User: What chemical problem does this site on a Streptomycetaceae flavoprotein pose for a 73-residue minibinder?

Target: MTRTLYLFCSAAPPVFDVAHVIEDAQSRGWNVCVGLTPAAARWVSESLDGLAALTGNPVRWQYKLPGEPDVWPPADAVLFAPATFNTVNAWALGLTDRFTVGVAAEALGKGVPVVAMPCTNAALAAHPQFEQSLTVLRGAGAELLFGEGGFVPGPAGQDAPPHFPWQTALDAVDRAAAERPA

Starting binder: MSDDLWGDEYFSRFSTSELLSAARSLLKVYDDDSDEMKRLKRLFKKATENPEGSKEIAIEILKALARKYWNGD

Predicted structure:
Amino acid sequence: MTRTLYLFCSAAPPVFDVAHVIEDAQSRGWNVCVGLTPAAARWVSESLDGLAALTGNPVRWQYKLPGEPDVWPPADAVLFAPATFNTVNAWALGLTDRFTVGVAAEALGKGVPVVAMPCTNAALAAHPQFEQSLTVLRGAGAELLFGEGGFVPGPAGQDAPPHFPWQTALDAVDRAAAERPA
Amino acid sequence: MSDDLWGDEYFSRFSTSELLSAARSLLKVYDDDSDEMKRLKRLFKKATENPEGSKEIAIEILKALARKYWNGD
Repeated sequence: MTRTLYLFCSAAPPVFDVAHVIEDAQSRGWNVCVGLTPAAARWVSESLDGLAALTGNPVRWQYKLPGEPDVWPPADAVLFAPATFNTVNAWALGLTDRFTVGVAAEALGKGVPVVAMPCTNAALAAHPQFEQSLTVLRGAGAELLFGEGGFVPGPAGQDAPPHFPWQTALDAVDRAAAERPA
Repeated sequence: MSDDLWGDEYFSRFSTSELLSAARSLLKVYDDDSDEMKRLKRLFKKATENPEGSKEIAIEILKALARKYWNGD
């Protein structure tokens, strides 16, 4: 039985990898449904048709209108990566005006495994609201891959660019889905 | 403090086609009348018209726009 992954992306540079991430998730046996924040949808606007063709599912960034049919199968797991500072905070505060945040928030209440990889610079990560938001989401059952074992912002003036460990994120999704009670 | 987190090494992992597609999208989203935007549009036109060096030009465009808008611009 094919399992469905909801892949949600905010507007941070790793979103430009999304086509490669879809292919990797498909190679792992996932049926992928891509959701984008409104800014991310604008950032990859040239790629939207290609992403829909690649996954075989519509790309979404808006709640459906009343009476419209569901166009995605139910999720077996959710990955929110990249998740910007704004996304993490809105999600932790229960601000669900954005489709992706609303679905991720509901997934926690449904017991669907949710993995997120936040992506923000070191200055924003030092804001006290960010750590509070991580704590809230972890307490609600989300796996937040930030810091060791996840995304680590590089120090200012570092020559090497930061690494966004997509493989780590997908491995966490695979593990979380495998541990789900039947 | 330097926030140059997404530099040459990060972007070099993508194909030239992928980089140009991303640059086109960001130039469209953040278009304005600034001298910097005019310069980036000229660079983009040069990169699409001449395959030699187009990857490096696309990376320069992405660095400029990601730096500006990554930090809340």

Expert: The binder must cover nonpolar rings, including the target's Pro13, Pro14, Phe16 and Trp43, while accommodating its charged Asp17 and Glu46. Initially, binder Trp6, Tyr10 and Trp70 gather around target Pro13, and the binder's second helix lies across target Phe16 and Trp43. All structures and outcomes here are predicted rather than measured, and real binding may differ.

User: With the starting binder as the working design, is the Leu5→Ala/Phe14→Val variant a stronger binder?

Expert: No, it is predicted to be weaker. Binder Leu5 originally rests against target Asn121 and Pro162, and binder Phe14 against target Phe16 and Asp17. The variant has no reliable placement. Both substitutions remove nonpolar surface, so either could be responsible.

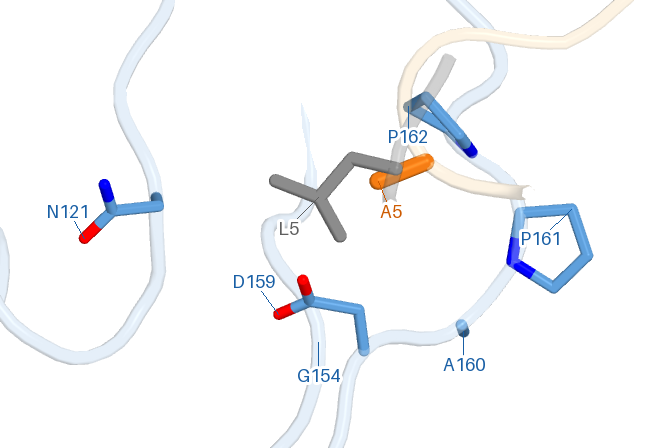
Leu5→Ala near target Asn121 and Pro162, with the old side chain gray, the new one orange and target residues blue. Throughout, dashed lines are the polar contacts of just the one model drawn; the description keeps to bonds found in a majority of the models.

User: Is binding diminished in the Gly53→Lys variant?

Expert: No, predicted binding is undiminished. Neither residue at this loop position keeps contact with the target. Elsewhere, binder Ser21 gains a hydrogen bond to target Glu46, while binder Tyr10 loses its bond to target Asp17. The substitution is not kept.

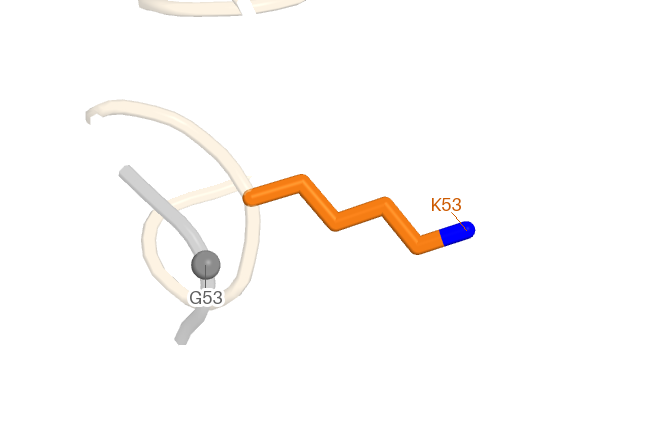
Gly53→Lys, with no target residue close enough to draw.

User: What would you expect from Glu18→Gln/Leu26→Phe?

Expert: Expect weaker binding, likely. In the binder's second helix, Glu18 hydrogen-bonds to target His20 and Leu26 leans on target Trp43. The variant cannot be placed with confidence. Losing the charge or crowding the tryptophan might be the cause, but this trial cannot separate them.

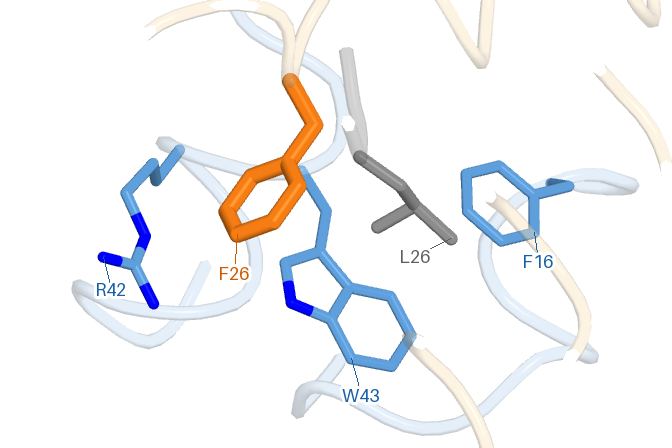
Leu26→Phe beside target Phe16, Arg42 and Trp43.

User: Does Trp6→Phe/Arg13→Tyr make a stronger binder?

Expert: No, the prediction is a weaker one. Binder Trp6 spans target Pro13, Pro14, Cys119 and Phe151, whereas binder Arg13 has no consistent partner. No dependable bound arrangement emerges afterward. A smaller ring may cover that patch poorly, though the arginine's replacement could also matter.

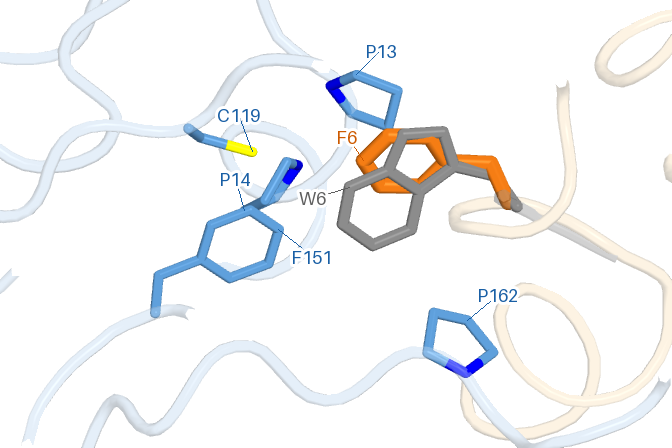
Trp6→Phe among target Pro13, Pro14, Cys119 and Phe151.

User: Does Tyr10→Leu/Asn71→Ile diminish binding?

Expert: Yes, computed binding is diminished. Binder Tyr10 lies against target Pro13 and hydrogen-bonds to Asp17, while binder Asn71 only grazes target Asn121. Neither new side chain can hydrogen-bond, and leucine lacks a flat ring, but the variant's position is too uncertain to show what matters.

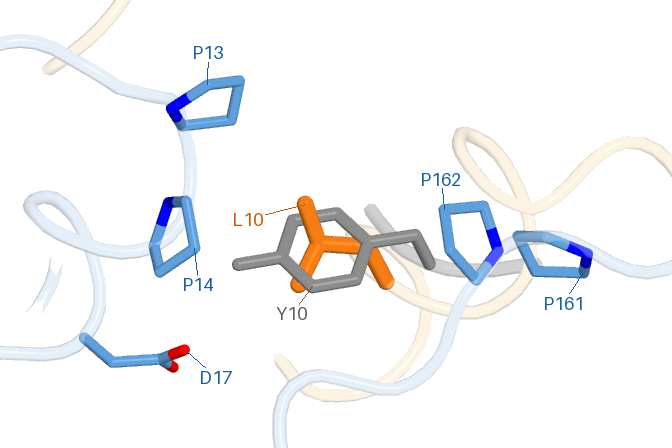
Tyr10→Leu near target Pro13 and Asp17, with the variant overlaid on the earlier pose.

User: What should happen with Tyr10→Thr alone?

Expert: Expect binding to weaken, with no well-defined complex. Threonine retains a hydroxyl, but is probably too short to replace tyrosine against target Pro13 and Asp17. Its branching next to the backbone may also unsettle the binder's first helix.

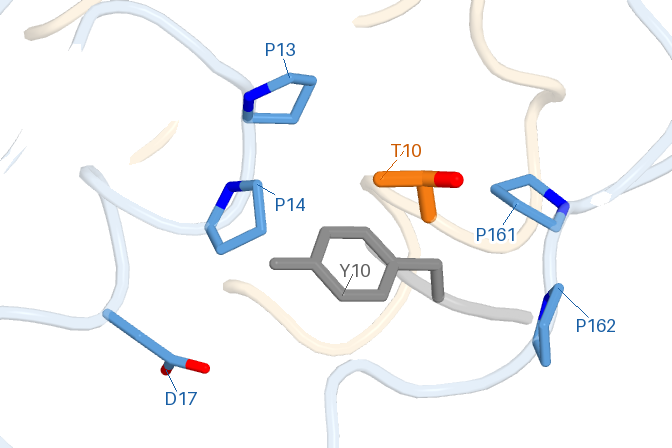
Tyr10→Thr near target Pro13, Pro14 and Asp17.

User: Is the Ser25→Arg/Trp70→Tyr variant stronger?

Expert: No, it is modelled as weaker. Binder Ser25 nestles against target Trp43 and hydrogen-bonds to its backbone, while binder Trp70 covers target Ala12, Pro13, Cys119, Thr120 and Asn121. The variant's contacts are unresolved. Arginine may be too bulky, tyrosine too small, or both.

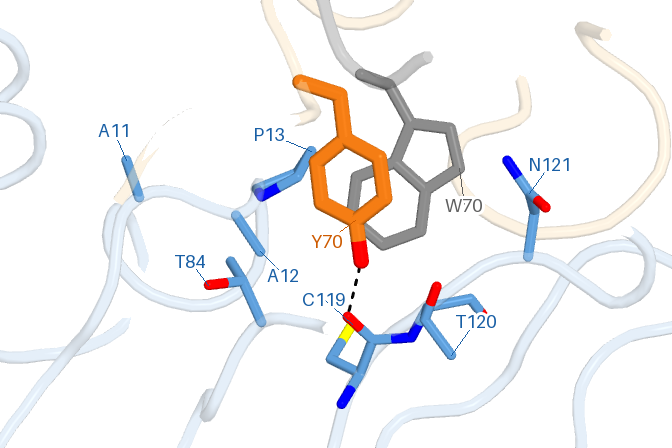
Trp70→Tyr beside target Ala12, Pro13, Cys119 and Asn121.

User: Is binding reduced by Tyr30→Ala?

Expert: No, it is predicted to hold about level. Binder Tyr30 touches and hydrogen-bonds to target Trp43, and alanine does neither. New packing may compensate: binder Ser25, Leu62 and Tyr69 meet target Val44, Phe16 and Trp43, respectively. The working design keeps its tyrosine.

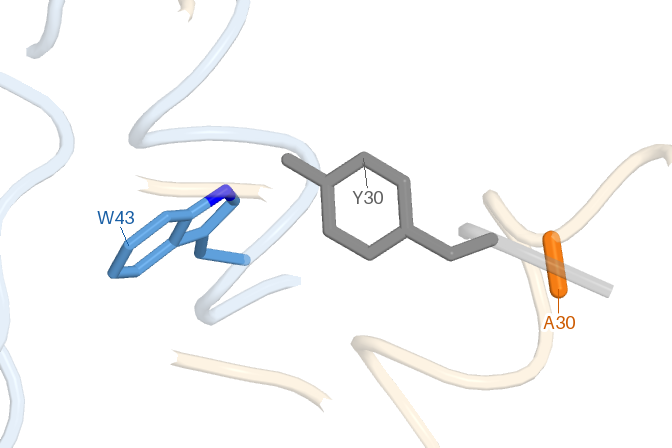
Tyr30→Ala next to target Trp43.

User: What would you expect if Phe14→His were applied?

Expert: Expect roughly unchanged binding. Phenylalanine sits against target Phe16 and Asp17, whereas histidine hydrogen-bonds to the Phe16 backbone and meets target His20. This more polar ring seems to exchange one set of contacts for a comparable one, and is not carried forward.

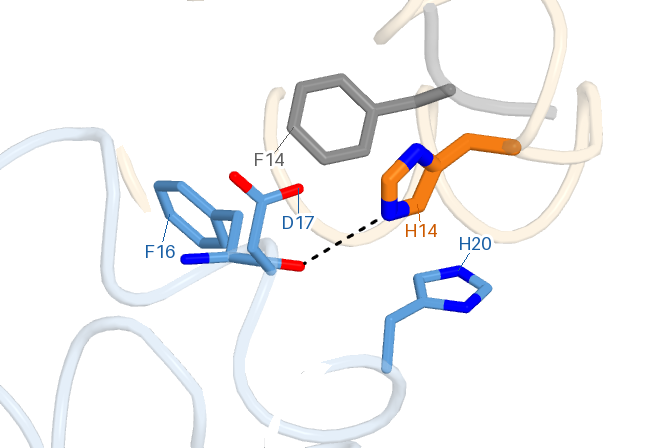
Phe14→His with target Phe16, Asp17 and His20.

User: Is binding diminished with Phe14→Arg/Leu26→Asp?

Expert: Yes, predicted binding falls, and no convincing pose remains. Binder Phe14 and Leu26 originally cover target Phe16 and Trp43, respectively. Charged groups are costly to withdraw from water, so either replacement may suit those rings poorly.

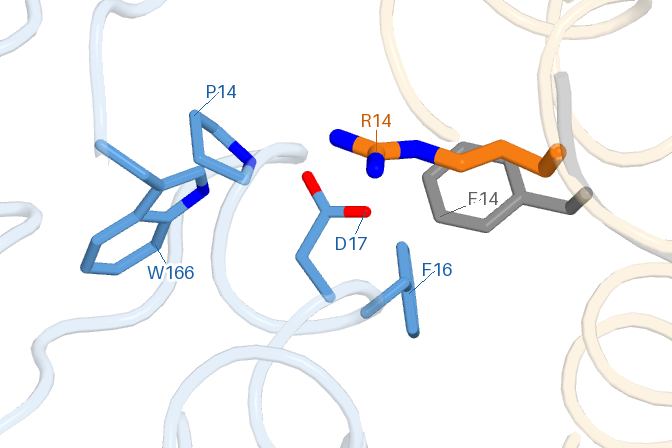
Phe14→Arg near target Phe16 and Asp17, with the variant superimposed on the earlier pose.

User: How would you expect Tyr30→Ile to fare?

Expert: Expect weaker binding, probably. Tyrosine's contacts with target Trp43 give way to an uncertain placement. Since alanine is tolerated here, losing those contacts cannot be the whole explanation. Isoleucine's branched shape may fit this part of the helix badly.

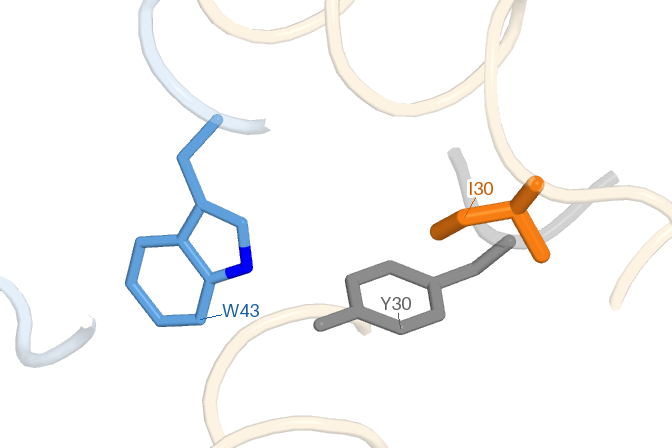
Tyr30→Ile beside target Trp43.

User: Is Leu5→Gln/Tyr10→Phe a stronger binder?

Expert: Yes, it is predicted to be far stronger, and becomes the working design. Binder Gln5 gives up leucine's contacts with target Asn121 and Pro162. Binder Phe10 lacks the hydroxyl that bonds to target Asp17, but retains target Pro13 and adds Pro14, Ala160 and Pro161. The pose shifts, taking binder Trp6 from target Pro13, Pro14 and Cys119 to Pro155 and Gln158.

Aromatic faces pair well with prolines, which could explain why the leucine and threonine variants at position 10 fare differently. Still, neither substitution is tested alone, so the credit belongs to the pair.

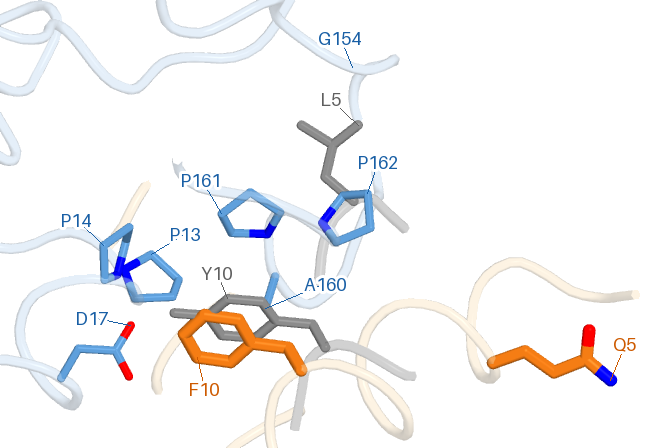
Leu5→Gln/Tyr10→Phe with target Pro13, Pro14, Asp17, Ala160 and Pro161.

User: On that background, does Ala66→Val diminish binding?

Expert: No, modelled binding is greatly enhanced, and valine joins the working design. In the binder's fourth helix, alanine touches target Trp43, while valine also reaches Phe16 and Asp159. The extra methyl groups plausibly fill a gap beside the rings. Among other rearrangements, the backbone of binder Gly7 gains a hydrogen bond to target Asp159, and binder Leu62 leaves target Phe16.

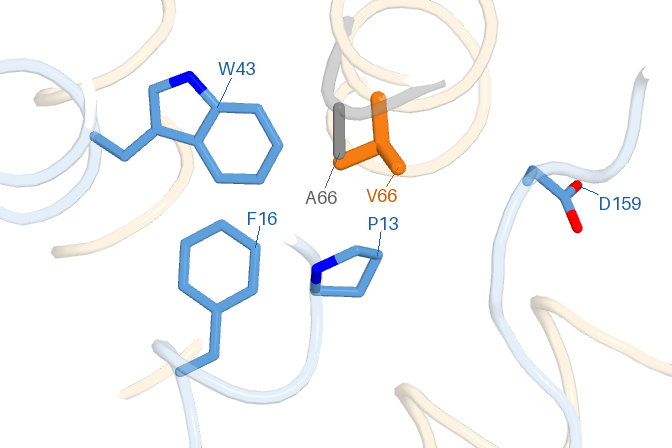
Ala66→Val among target Pro13, Phe16, Trp43 and Asp159.

User: What would you expect from Gln5→Ala/Val66→Leu?

Expert: Expect weaker binding, likely. Binder Ala5 brushes target Pro161 and Pro162, where glutamine has no lasting contact. Binder Leu66 keeps target Phe16 and Trp43 but trades Asp159 for Pro13. The pose shifts, returning binder Trp6 to target Pro13, Pro14 and Cys119 and breaking binder Gly7's bond to target Asp159. Leucine may overfill the space, although its effect is not isolated.

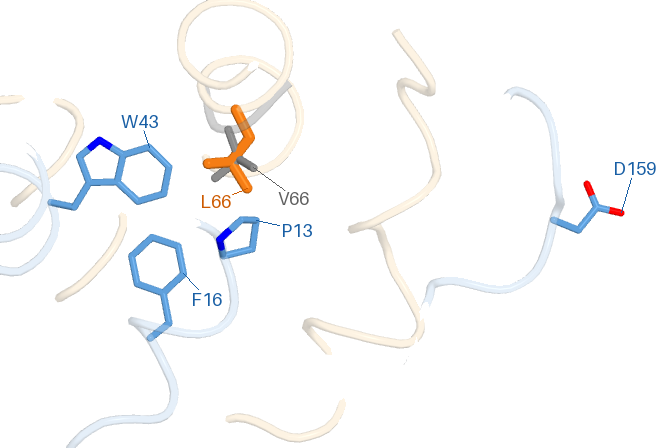
Val66→Leu with target Pro13, Phe16, Trp43 and Asp159.

User: Does the Ser12→Gly/Ser21→Ala variant bind more strongly?

Expert: No, its computed binding is weaker. Binder Ser21 hydrogen-bonds to target Ser47, whereas alanine merely skims target Glu46. Binder Gly7 also loses its bond to target Asp159. Position 12 has no steady target partner either way, but glycine could loosen the first helix, so both substitutions may contribute.

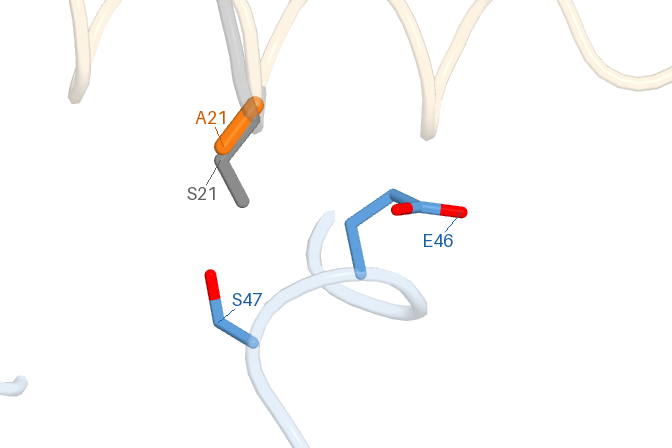
Ser21→Ala beside target Glu46 and Ser47.

User: Is binding diminished by Asp73→Glu?

Expert: No, it is predicted to improve, and the working design takes it up. At the binder's C-terminus, aspartate makes no persistent contact, while Glu73 forms backbone-mediated hydrogen bonds with target Thr84 and Asn86. Binder Ser21 also gains a bond to target Glu46. The charge is unchanged, so the longer side chain may help indirectly by letting the tail settle.

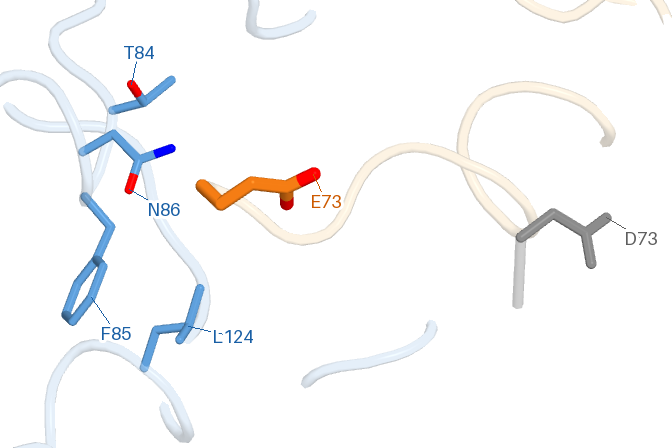
Asp73→Glu near target Thr84, Phe85 and Asn86, with the earlier binder overlaid on the variant's pose.

User: What should Arg13→Tyr/Asn71→Gln do?

Expert: Expect it to weaken binding. In the working design, binder Arg13 now forms a salt bridge with target Asp17, and binder Asn71 has a backbone-mediated hydrogen bond with target Asn121. Tyrosine only grazes target His20, and glutamine scarcely reaches target Asn121 and Leu124. Either lost polar interaction could account for the decline.

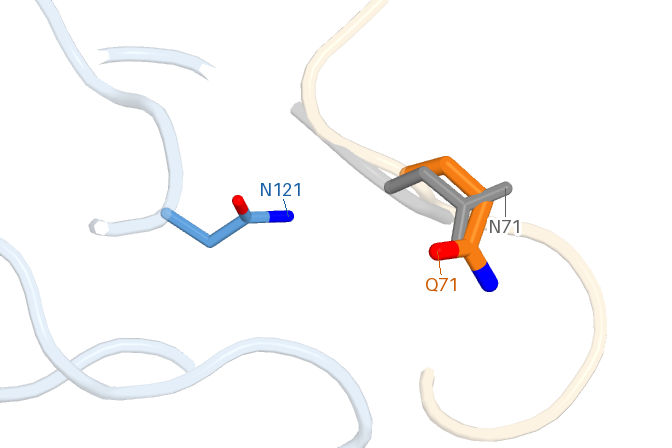
Asn71→Gln next to target Asn121.

User: Is the Asn71→Arg variant a stronger binder?

Expert: No, it is predicted to be weaker. The hydrogen bond with target Asn121 disappears, leaving a glancing contact with Leu124. Elsewhere, binder Phe10 loses target Pro14, and binder Ser21 loses its bond to target Glu46. Together with the isoleucine and glutamine variants, this suggests that compact, polar asparagine suits the loop's geometry.

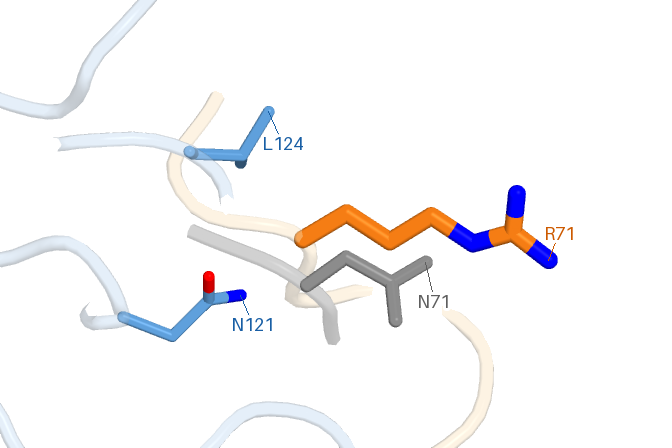
Asn71→Arg beside target Asn121 and Leu124.

User: Which design is best overall?

Expert: The one carrying Leu5→Gln/Tyr10→Phe/Ala66→Val/Asp73→Glu. It is predicted to bind far better than the start, with a confidently modelled interface.

Final binder: MSDDQWGDEFFSRFSTSELLSAARSLLKVYDDDSDEMKRLKRLFKKATENPEGSKEIAIEILKALVRKYWNGE

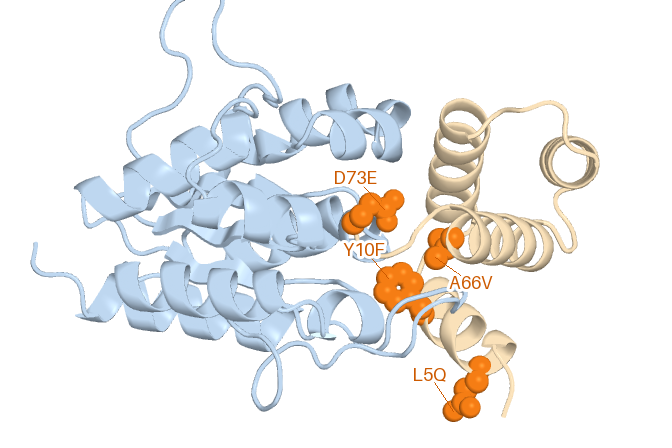
The final complex, with the target pale blue, the binder pale orange and the substituted side chains as orange spheres.

User: What does this target want from a binder?

Expert: The predictions favor aromatic rings against its prolines. Binder Phe10 covers target Pro13, Pro14 and Pro161, binder Trp6 meets target Pro155 and Pro162, and binder Trp70 reaches from target Pro13 to Trp43 and Cys119. The tryptophans are replaced only in paired substitutions, so their individual importance is less certain.

Around target Phe16 and Trp43, the favored binder has modest side chains, Ala22, Ser25, Leu26 and Val29, plus a ring at position 14, where phenylalanine and histidine perform similarly. Nearby, position 66 does best with valine, which finally rests against target Pro13 and Asp159.

Polar partners complete the modelled interface. Binder Arg13, Arg24 and Arg67 pair with target Asp17, Glu46 and Asp159, respectively, and binder Glu18 and Ser21 hydrogen-bond to target His20 and Glu46. The binder's tail, Asn71, Gly72 and Glu73, makes backbone-mediated bonds with target Thr84 through Asn86, Thr120 and Asn121.

The predictions argue against threonine at binder position 10, isoleucine at 30 and arginine at 71. More tentatively, they discourage shrinking the tryptophans, putting charges at 14 and 26, enlarging Ser25 or Val66, and removing the polar contacts of Arg13 and Ser21.